The target is the secretion system C-terminal sorting domain-containing protein from a Marinimicrobia bacterium.

Target sequence: MNLKVLELFWGHYTLIPRGSGKPLAINELNSIPTSYSLNQNYPNPFNPETRIHYDLPEGGHVSLVVYDLLGRELIKLVNQYNSPGRYNILWNGNDALGNPVSSGVYIYQMKSGSFSQTKKMIISR

Starting nanobody, numbered sequentially along the chain: QVQLVESGGGLVQAEGSLRLSCLVSGDMSNAISLGWYRQAPGKQREFVARIAILGGIQYADSVRGRFTISKDNSKKTLYLQMGSLQPEDTAVYYCRLKSADDYWGQGTQVTVSS

The predicted pose of the binder on its target:
Amino acid sequence: MNLKVLELFWGHYTLIPRGSGKPLAINELNSIPTSYSLNQNYPNPFNPETRIHYDLPEGGHVSLVVYDLLGRELIKLVNQYNSPGRYNILWNGNDALGNPVSSGVYIYQMKSGSFSQTKKMIISR
Amino acid sequence: QVQLVESGGGLVQAEGSLRLSCLVSGDMSNAISLGWYRQAPGKQREFVARIAILGGIQYADSVRGRFTISKDNSKKTLYLQMGSLQPEDTAVYYCRLKSADDYWGQGTQVTVSS
């Protein structure tokens, strides 16, 4: 998956360092990460579910929110304290009421402390 | 670290037109939507129009068909073209960026005389 930047506003670009990193050794997979990251979801496109990986180098409150194409919040996938570590979150393609969302493009945004990162994903039902 | 500066407000006759501008500076990498709200004296601030980062455009029912939201990427400017203005459109108009943090401009006054 190539990292493509959304150009919906001014052509602002967000480069995601984790996608360009070296392959991790096995012992590094079990260690506390040294930096924040939000990965591209996989699979993408997806049906009916996808996984989102993020890294926390230090403990804190994490929010991971999905927005629709109109910018409305659909669901908070994470909204709690997390200790330092590596996380893998499943989204089954349902909104906060448990209803399946329609095929299309969605945004997910992570925020923890001063770190924030935003990516898009595609549901193809 | 984002700044929003509105301009283009003023006094205009009923049935007239006015174009508001919102110059955006700073980091937009976490933007969700950029839009316009307004607040008339003694009333709550209300939604007018927005463009989401994925391109979706919404209007409040009270302005649909009369107002047009648009942007110029090269000038990093959001616009609100207001037509068929009525006295009830009199308000301070605010530019809003919904992002990881929520940003508001200082507002520009629009006054529509009868």

All structures and binding effects here are computed rather than measured, so they may be mistaken.

Problem: With the starting nanobody as the template, what does Ser99 to Thr in CDR3 do?

Solution: The variant ranks far worse. Serine only grazes the target's Gln109, and with threonine no reliable complex is predicted. The branched side chain may disturb the loop, but so faint a contact does not explain the result.

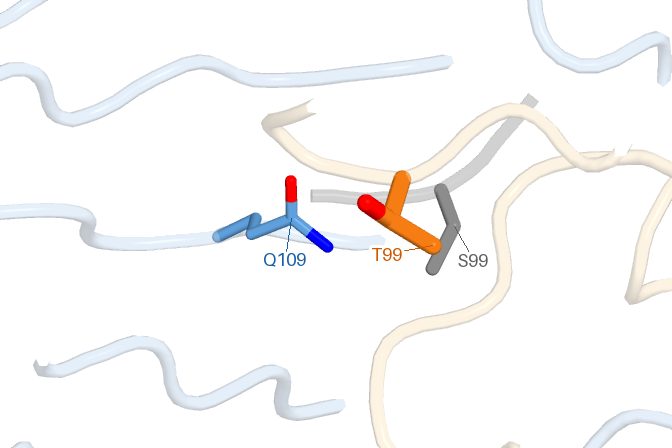
Ser99 to Thr near target Gln109, with the old side chain gray, the new one orange and the target blue. Here and below, any dashes link polar atoms that lie close in one sampled model; some don't hold up in repeat predictions, and the text doesn't count them.

Problem: How does Ala52 to Val in CDR2 fare?

Solution: It ranks far worse. Alanine rests against the target's Leu70, whereas the valine variant cannot be placed with confidence. There may be no room for two more methyl groups beside this target loop.

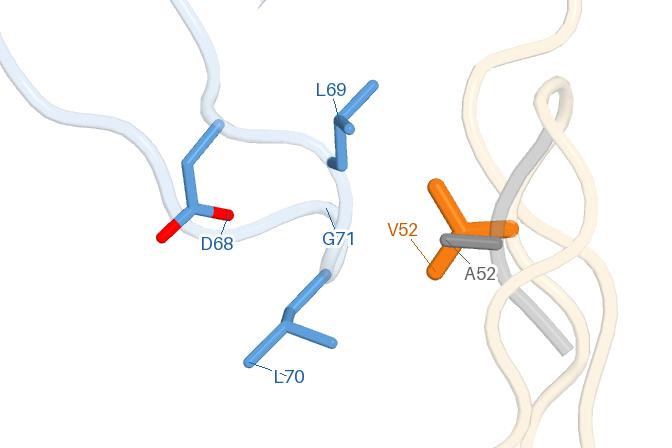
Ala52 to Val beside target Asp68, Leu69, Leu70 and Gly71.

Problem: What about Ala52 to Gly at the same site?

Solution: This variant ranks better and becomes the template. Glycine only brushes the target's Leu69 and Leu70, but the nanobody shifts. Its Ile32 now meets target Ile107, its Leu54 reaches target Lys120, and its Lys98 hydrogen-bonds to the backbone of target Gly71. Meanwhile, binder Val24 and Met28 leave target Trp10, and Met28 also leaves target Phe9. Removing the methyl group seems to let other residues settle more favorably.

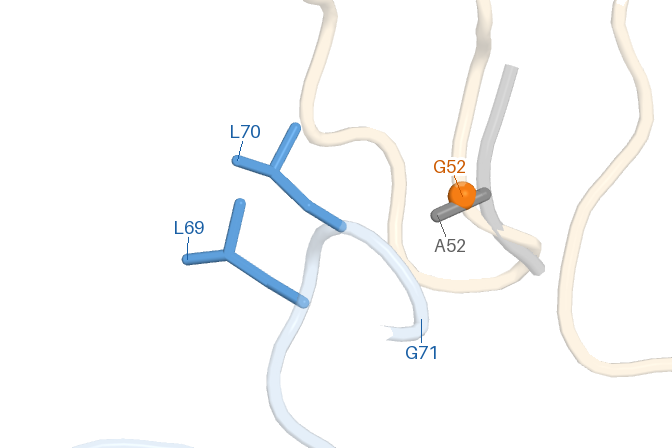
Ala52 to Gly beside target Leu69, Leu70 and Gly71.

Problem: What follows from Ser99 to Leu in CDR3?

Solution: The design ranks far worse. Serine's light touch on target Gln109 gives way to an uncertain binding mode. Since threonine also fares poorly, this position may need a very small side chain.

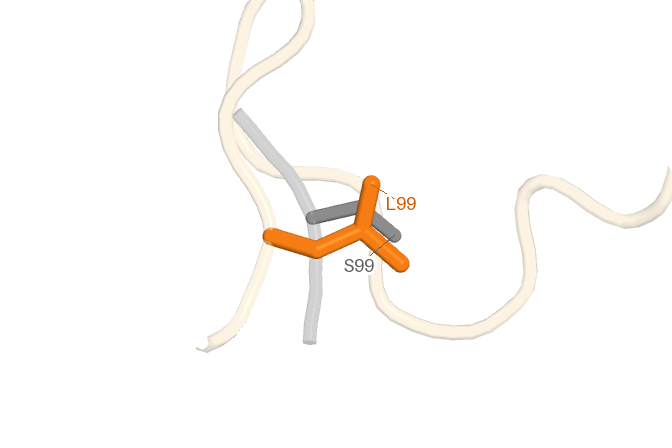
Ser99 to Leu, with the variant overlaid on the template's pose.

Problem: How does Arg50 to Gln in CDR2 compare with the template?

Solution: It ranks far worse. Arginine scarcely reaches the target's Leu70, while glutamine hydrogen-bonds to that residue's backbone. The contacts leave the drop unexplained, and show that a new hydrogen bond need not improve a design.

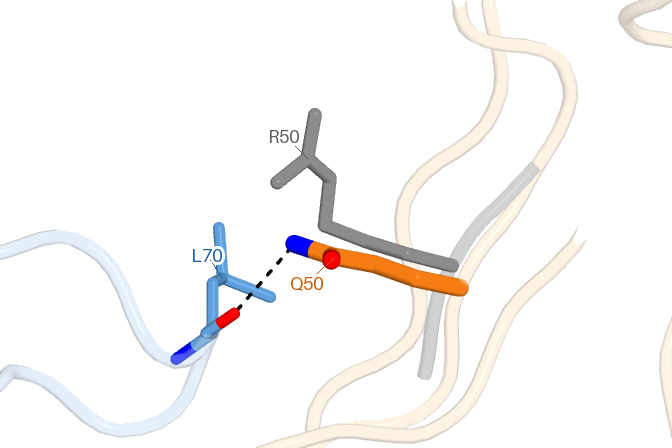
Arg50 to Gln near target Leu70.

Problem: What is the effect of Gln58 to Glu in CDR2?

Solution: The variant ranks worse. Glutamine lies against the target's Leu70, but glutamate hardly meets it, and binder Leu54 loses contact with target Lys120. The reduced packing may account for the decline.

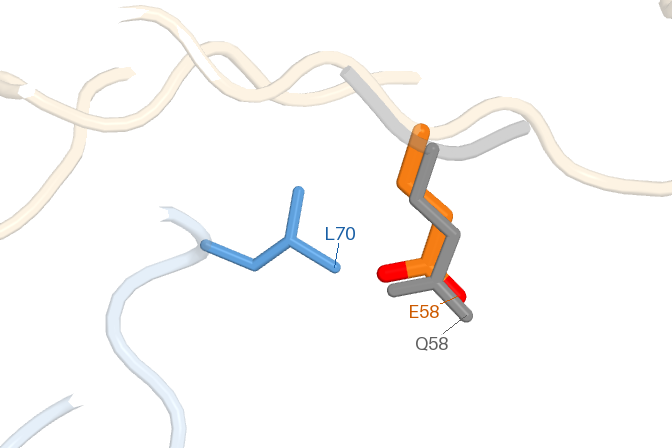
Gln58 to Glu near target Leu70.

Problem: Where does Gly56 to Ile in CDR2 leave the design?

Solution: It ranks far worse. Isoleucine presses on the target's Leu69 and Leu70, which glycine only skims, but the nanobody moves. Binder Val24 and Met28 regain their original contacts, while Leu54 loses target Ile107 and Lys120, and binder Lys98 loses its hydrogen bond to target Gly71. The added bulk appears to push the nanobody out of its more favorable position.

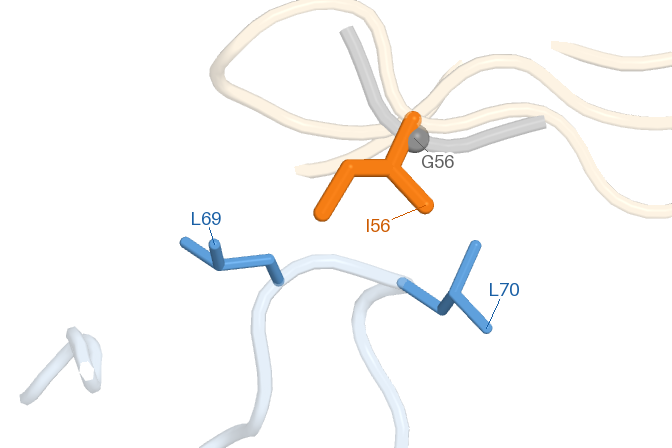
Gly56 to Ile near target Leu69 and Leu70, with the old binder overlaid on the new pose.

Problem: What happens with Leu54 to Asn in CDR2?

Solution: This mutation ranks far worse. Leucine sits among the target's Leu69, Val105, Ile107 and Lys120, and asparagine yields no dependable pose. A short polar amide is probably a poor match for this largely hydrophobic patch.

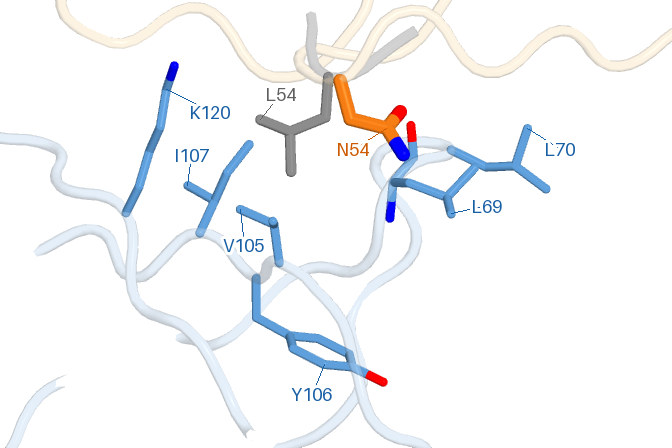
Leu54 to Asn, overlaid on the template's pose, near target Leu69, Val105, Ile107 and Lys120.

Problem: How do Leu54 to Tyr and Gly56 to Ala, both in CDR2, fare together?

Solution: The pair ranks better, and both mutations enter the template. Tyrosine keeps leucine's contacts with target Leu69, Ile107 and Lys120, though not Val105, and alanine rests on target Leu69 and Leu70, which glycine only grazes. Binder Asn30 gains contact with target Gln117, and binder Arg50 with target Leu70. The nanobody's Lys98 trades its hydrogen bond to target Gly71 for packing.

An aromatic ring can lie along aliphatic side chains, including the stem of a lysine, and a methyl group may fill a gap too small for isoleucine. Neither mutation is tested alone, so neither can take the credit.

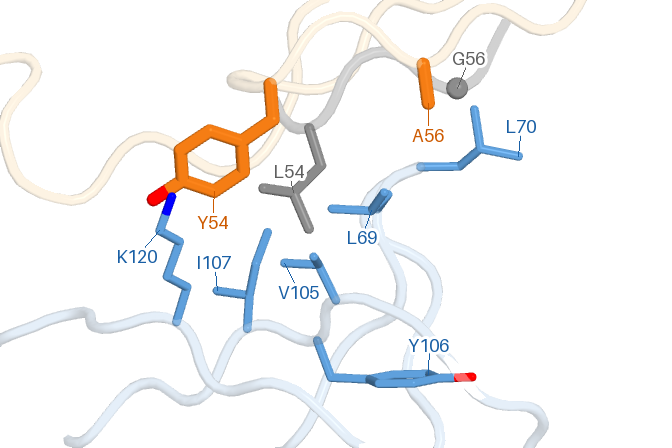
Leu54 to Tyr and Gly56 to Ala near target Leu69, Leu70, Val105, Ile107 and Lys120.

Problem: What does Gly52 to Phe in CDR2 do?

Solution: The variant ranks far worse. Glycine lightly touches the target's Leu69, and with phenylalanine the complex is no longer confidently modelled. The ring probably crowds the target loop, in keeping with the result for valine.

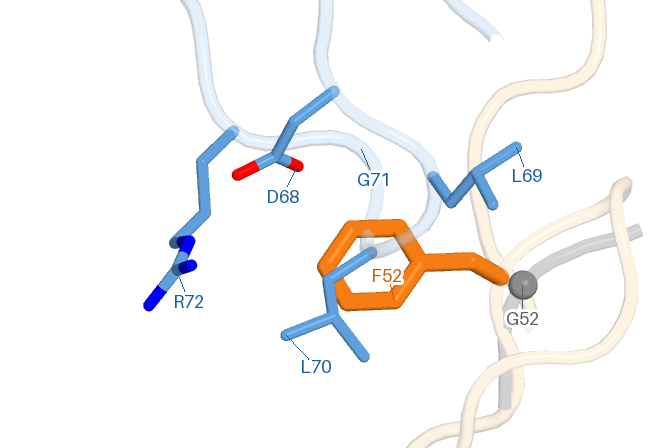
Gly52 to Phe, overlaid on the template's pose, beside target Asp68 through Arg72.

Problem: How does the design respond to Ser33 to Pro in CDR1?

Solution: It ranks far worse. Serine skims the target's Leu70 and Gly71, while proline leaves the nanobody's placement uncertain. Proline restricts the backbone and removes its amide hydrogen, either of which could distort CDR1.

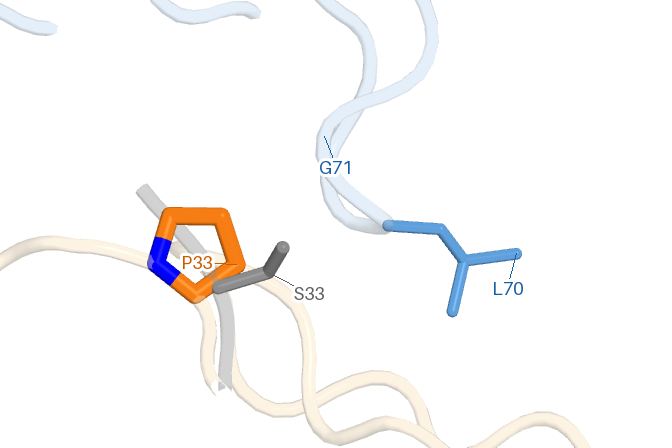
Ser33 to Pro, overlaid on the template's pose, near target Leu70 and Gly71.

Problem: What about Ser33 to Met at that position?

Solution: Methionine ranks better and is carried forward in the template. It packs against the target's Leu70, which serine hardly reaches. A flexible, nonpolar side chain plausibly covers more of that leucine without straining the binder's backbone.

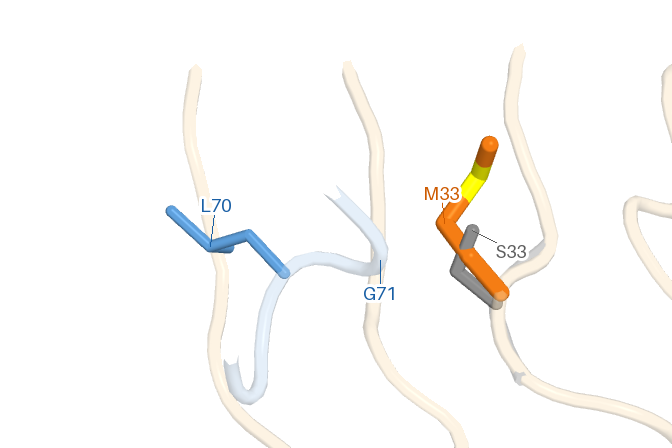
Ser33 to Met near target Leu70 and Gly71.

Problem: What comes of combining Tyr54 to Asn with Ile57 to Val in CDR2?

Solution: The combination ranks far worse. Asparagine retains target Leu69 but gives up Ile107 and Lys120, and position 57 only brushes target Leu70 with either side chain. Binder Ile53 picks up target Ile107, while binder Ala56 loses target Leu69. Position 54 is the likelier cause, given the earlier asparagine result, although valine's share is unknown.

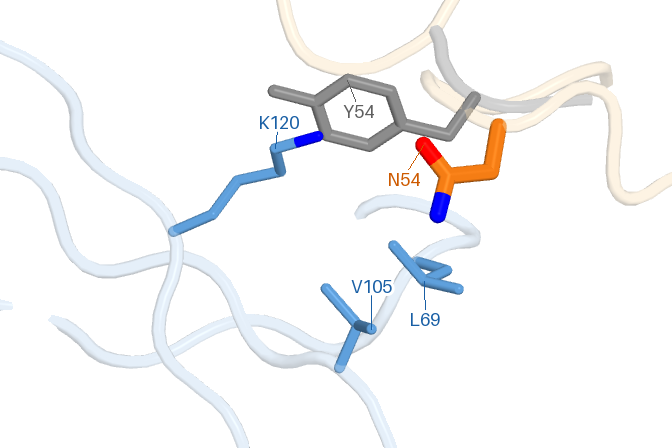
Tyr54 to Asn near target Leu69, Val105 and Lys120, with the old binder overlaid on the new pose.

Problem: How does Gln58 to Asp in CDR2 fare?

Solution: It ranks about the same, so the template keeps glutamine. Both side chains lie against the target's Leu70. This suggests that negative charge alone does not explain the glutamate result, though that mutation is made on an earlier template.

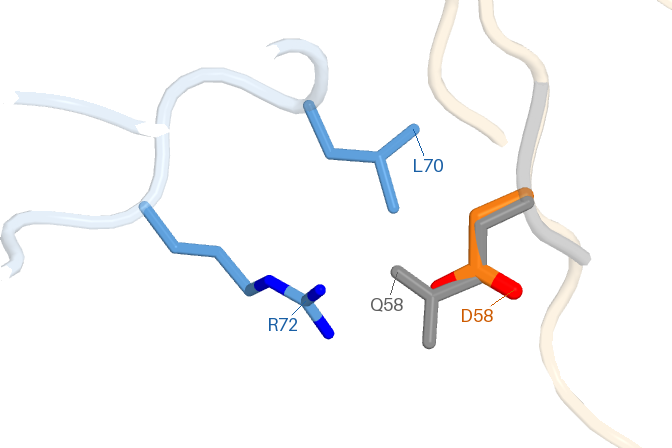
Gln58 to Asp near target Leu70 and Arg72.

Problem: What happens when Met33 to Trp in CDR1 accompanies Tyr54 to Ser in CDR2?

Solution: Together they rank far worse. In the template, methionine covers target Leu70 and tyrosine spans target Leu69, Ile107 and Lys120, but the variant has no trustworthy pose. Tryptophan may be too large, serine too small and polar, or both.

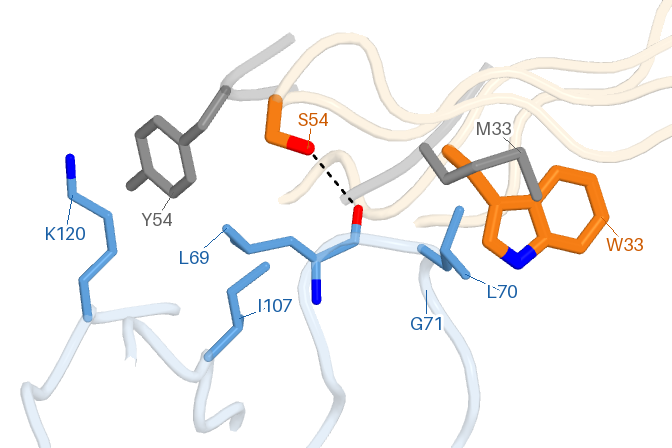
Met33 to Trp and Tyr54 to Ser near target Leu69, Leu70, Gly71, Ile107 and Lys120.

Problem: What is the joint effect of Gly52 to Ile in CDR2 and Ser99 to Arg in CDR3?

Solution: This variant ranks far worse. Glycine and serine make only glancing contact with target Leu69 and Gln109, respectively, and their replacement leaves no convincing complex. Both positions resist enlargement in single mutations, so either change could be responsible.

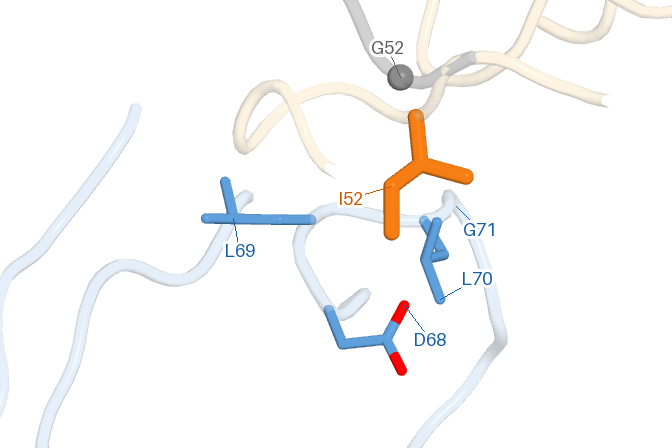
Gly52 to Ile, overlaid on the template's pose, beside target Asp68 through Gly71.

Problem: How does Lys98 to Phe in CDR3 compare with the template?

Solution: The two rank about level, and lysine stays. Either side chain leans on the target's Tyr67, which suggests that a nonpolar surface against the ring matters more here than a positive charge.

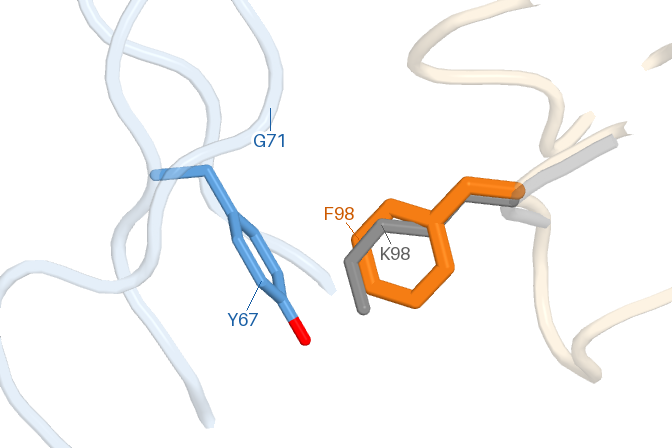
Lys98 to Phe near target Tyr67 and Gly71.

Problem: What do Met33 to Ser in CDR1 and Gly52 to Ala in CDR2 do together?

Solution: Restoring these two starting residues ranks far worse. Methionine's packing on target Leu70 and glycine's light touch on target Leu69 give way to an unreliable pose. The result agrees with the earlier gains at each position, though it does not separate their contributions.

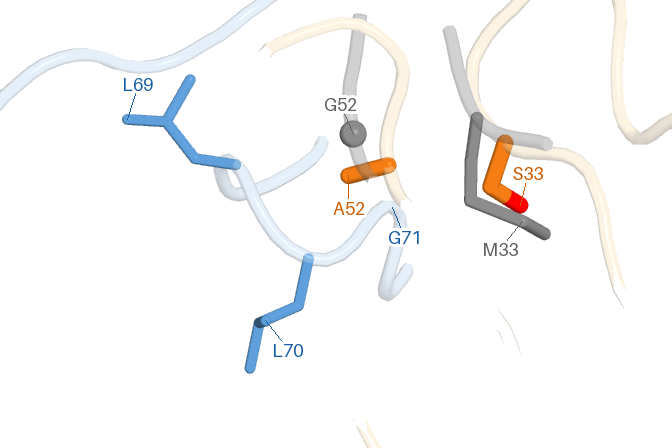
Met33 to Ser and Gly52 to Ala near target Leu69, Leu70 and Gly71.

The best design overall carries Ser33 to Met, Ala52 to Gly, Leu54 to Tyr and Gly56 to Ala. It ranks far better than the starting nanobody, and its interface is predicted with confidence.

Final sequence: QVQLVESGGGLVQAEGSLRLSCLVSGDMSNAIMLGWYRQAPGKQREFVARIGIYGAIQYADSVRGRFTISKDNSKKTLYLQMGSLQPEDTAVYYCRLKSADDYWGQGTQVTVSS

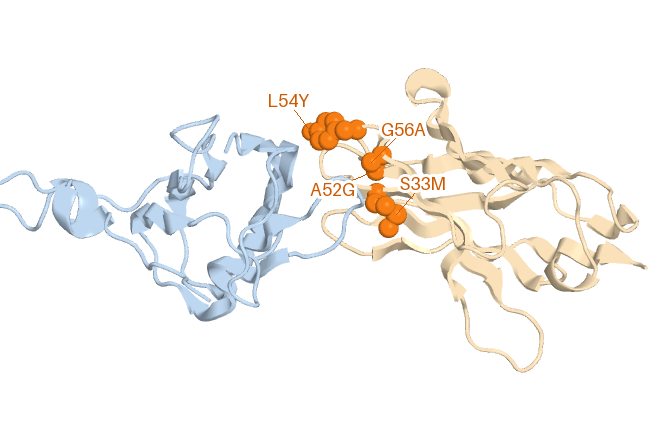
The final complex, with the target pale blue, the binder pale orange and the side chains that differ from the start as orange spheres.

The predictions favor a binder that fits closely around the target's Leu69 and Leu70 loop, using Met33, Arg50, Ala56 and Gln58, while its Tyr54 bridges from target Leu69 to Ile107 and Lys120. On the target's strands, binder Ile32 and Lys98 meet Tyr67, binder Asn30 hydrogen-bonds with Gln109 and Ser116 through Thr118, and the backbone of binder Ala100 bonds to Lys111. Binder positions 30, 32 and 100 are never mutated, so their importance is inferred from contacts alone.

The favored binder side chains are a flexible, nonpolar methionine at 33, glycine at 52, and a large hydrophobic or aromatic residue at 54 paired with a small one at 56. Arg50 and Ser99 are best retained, while position 58 accepts glutamine or aspartate and position 98 accepts lysine or phenylalanine. The predictions weigh against bulk at 52, 56 or 99, a small polar residue at 54, proline at 33, glutamine at 50 and glutamate at 58.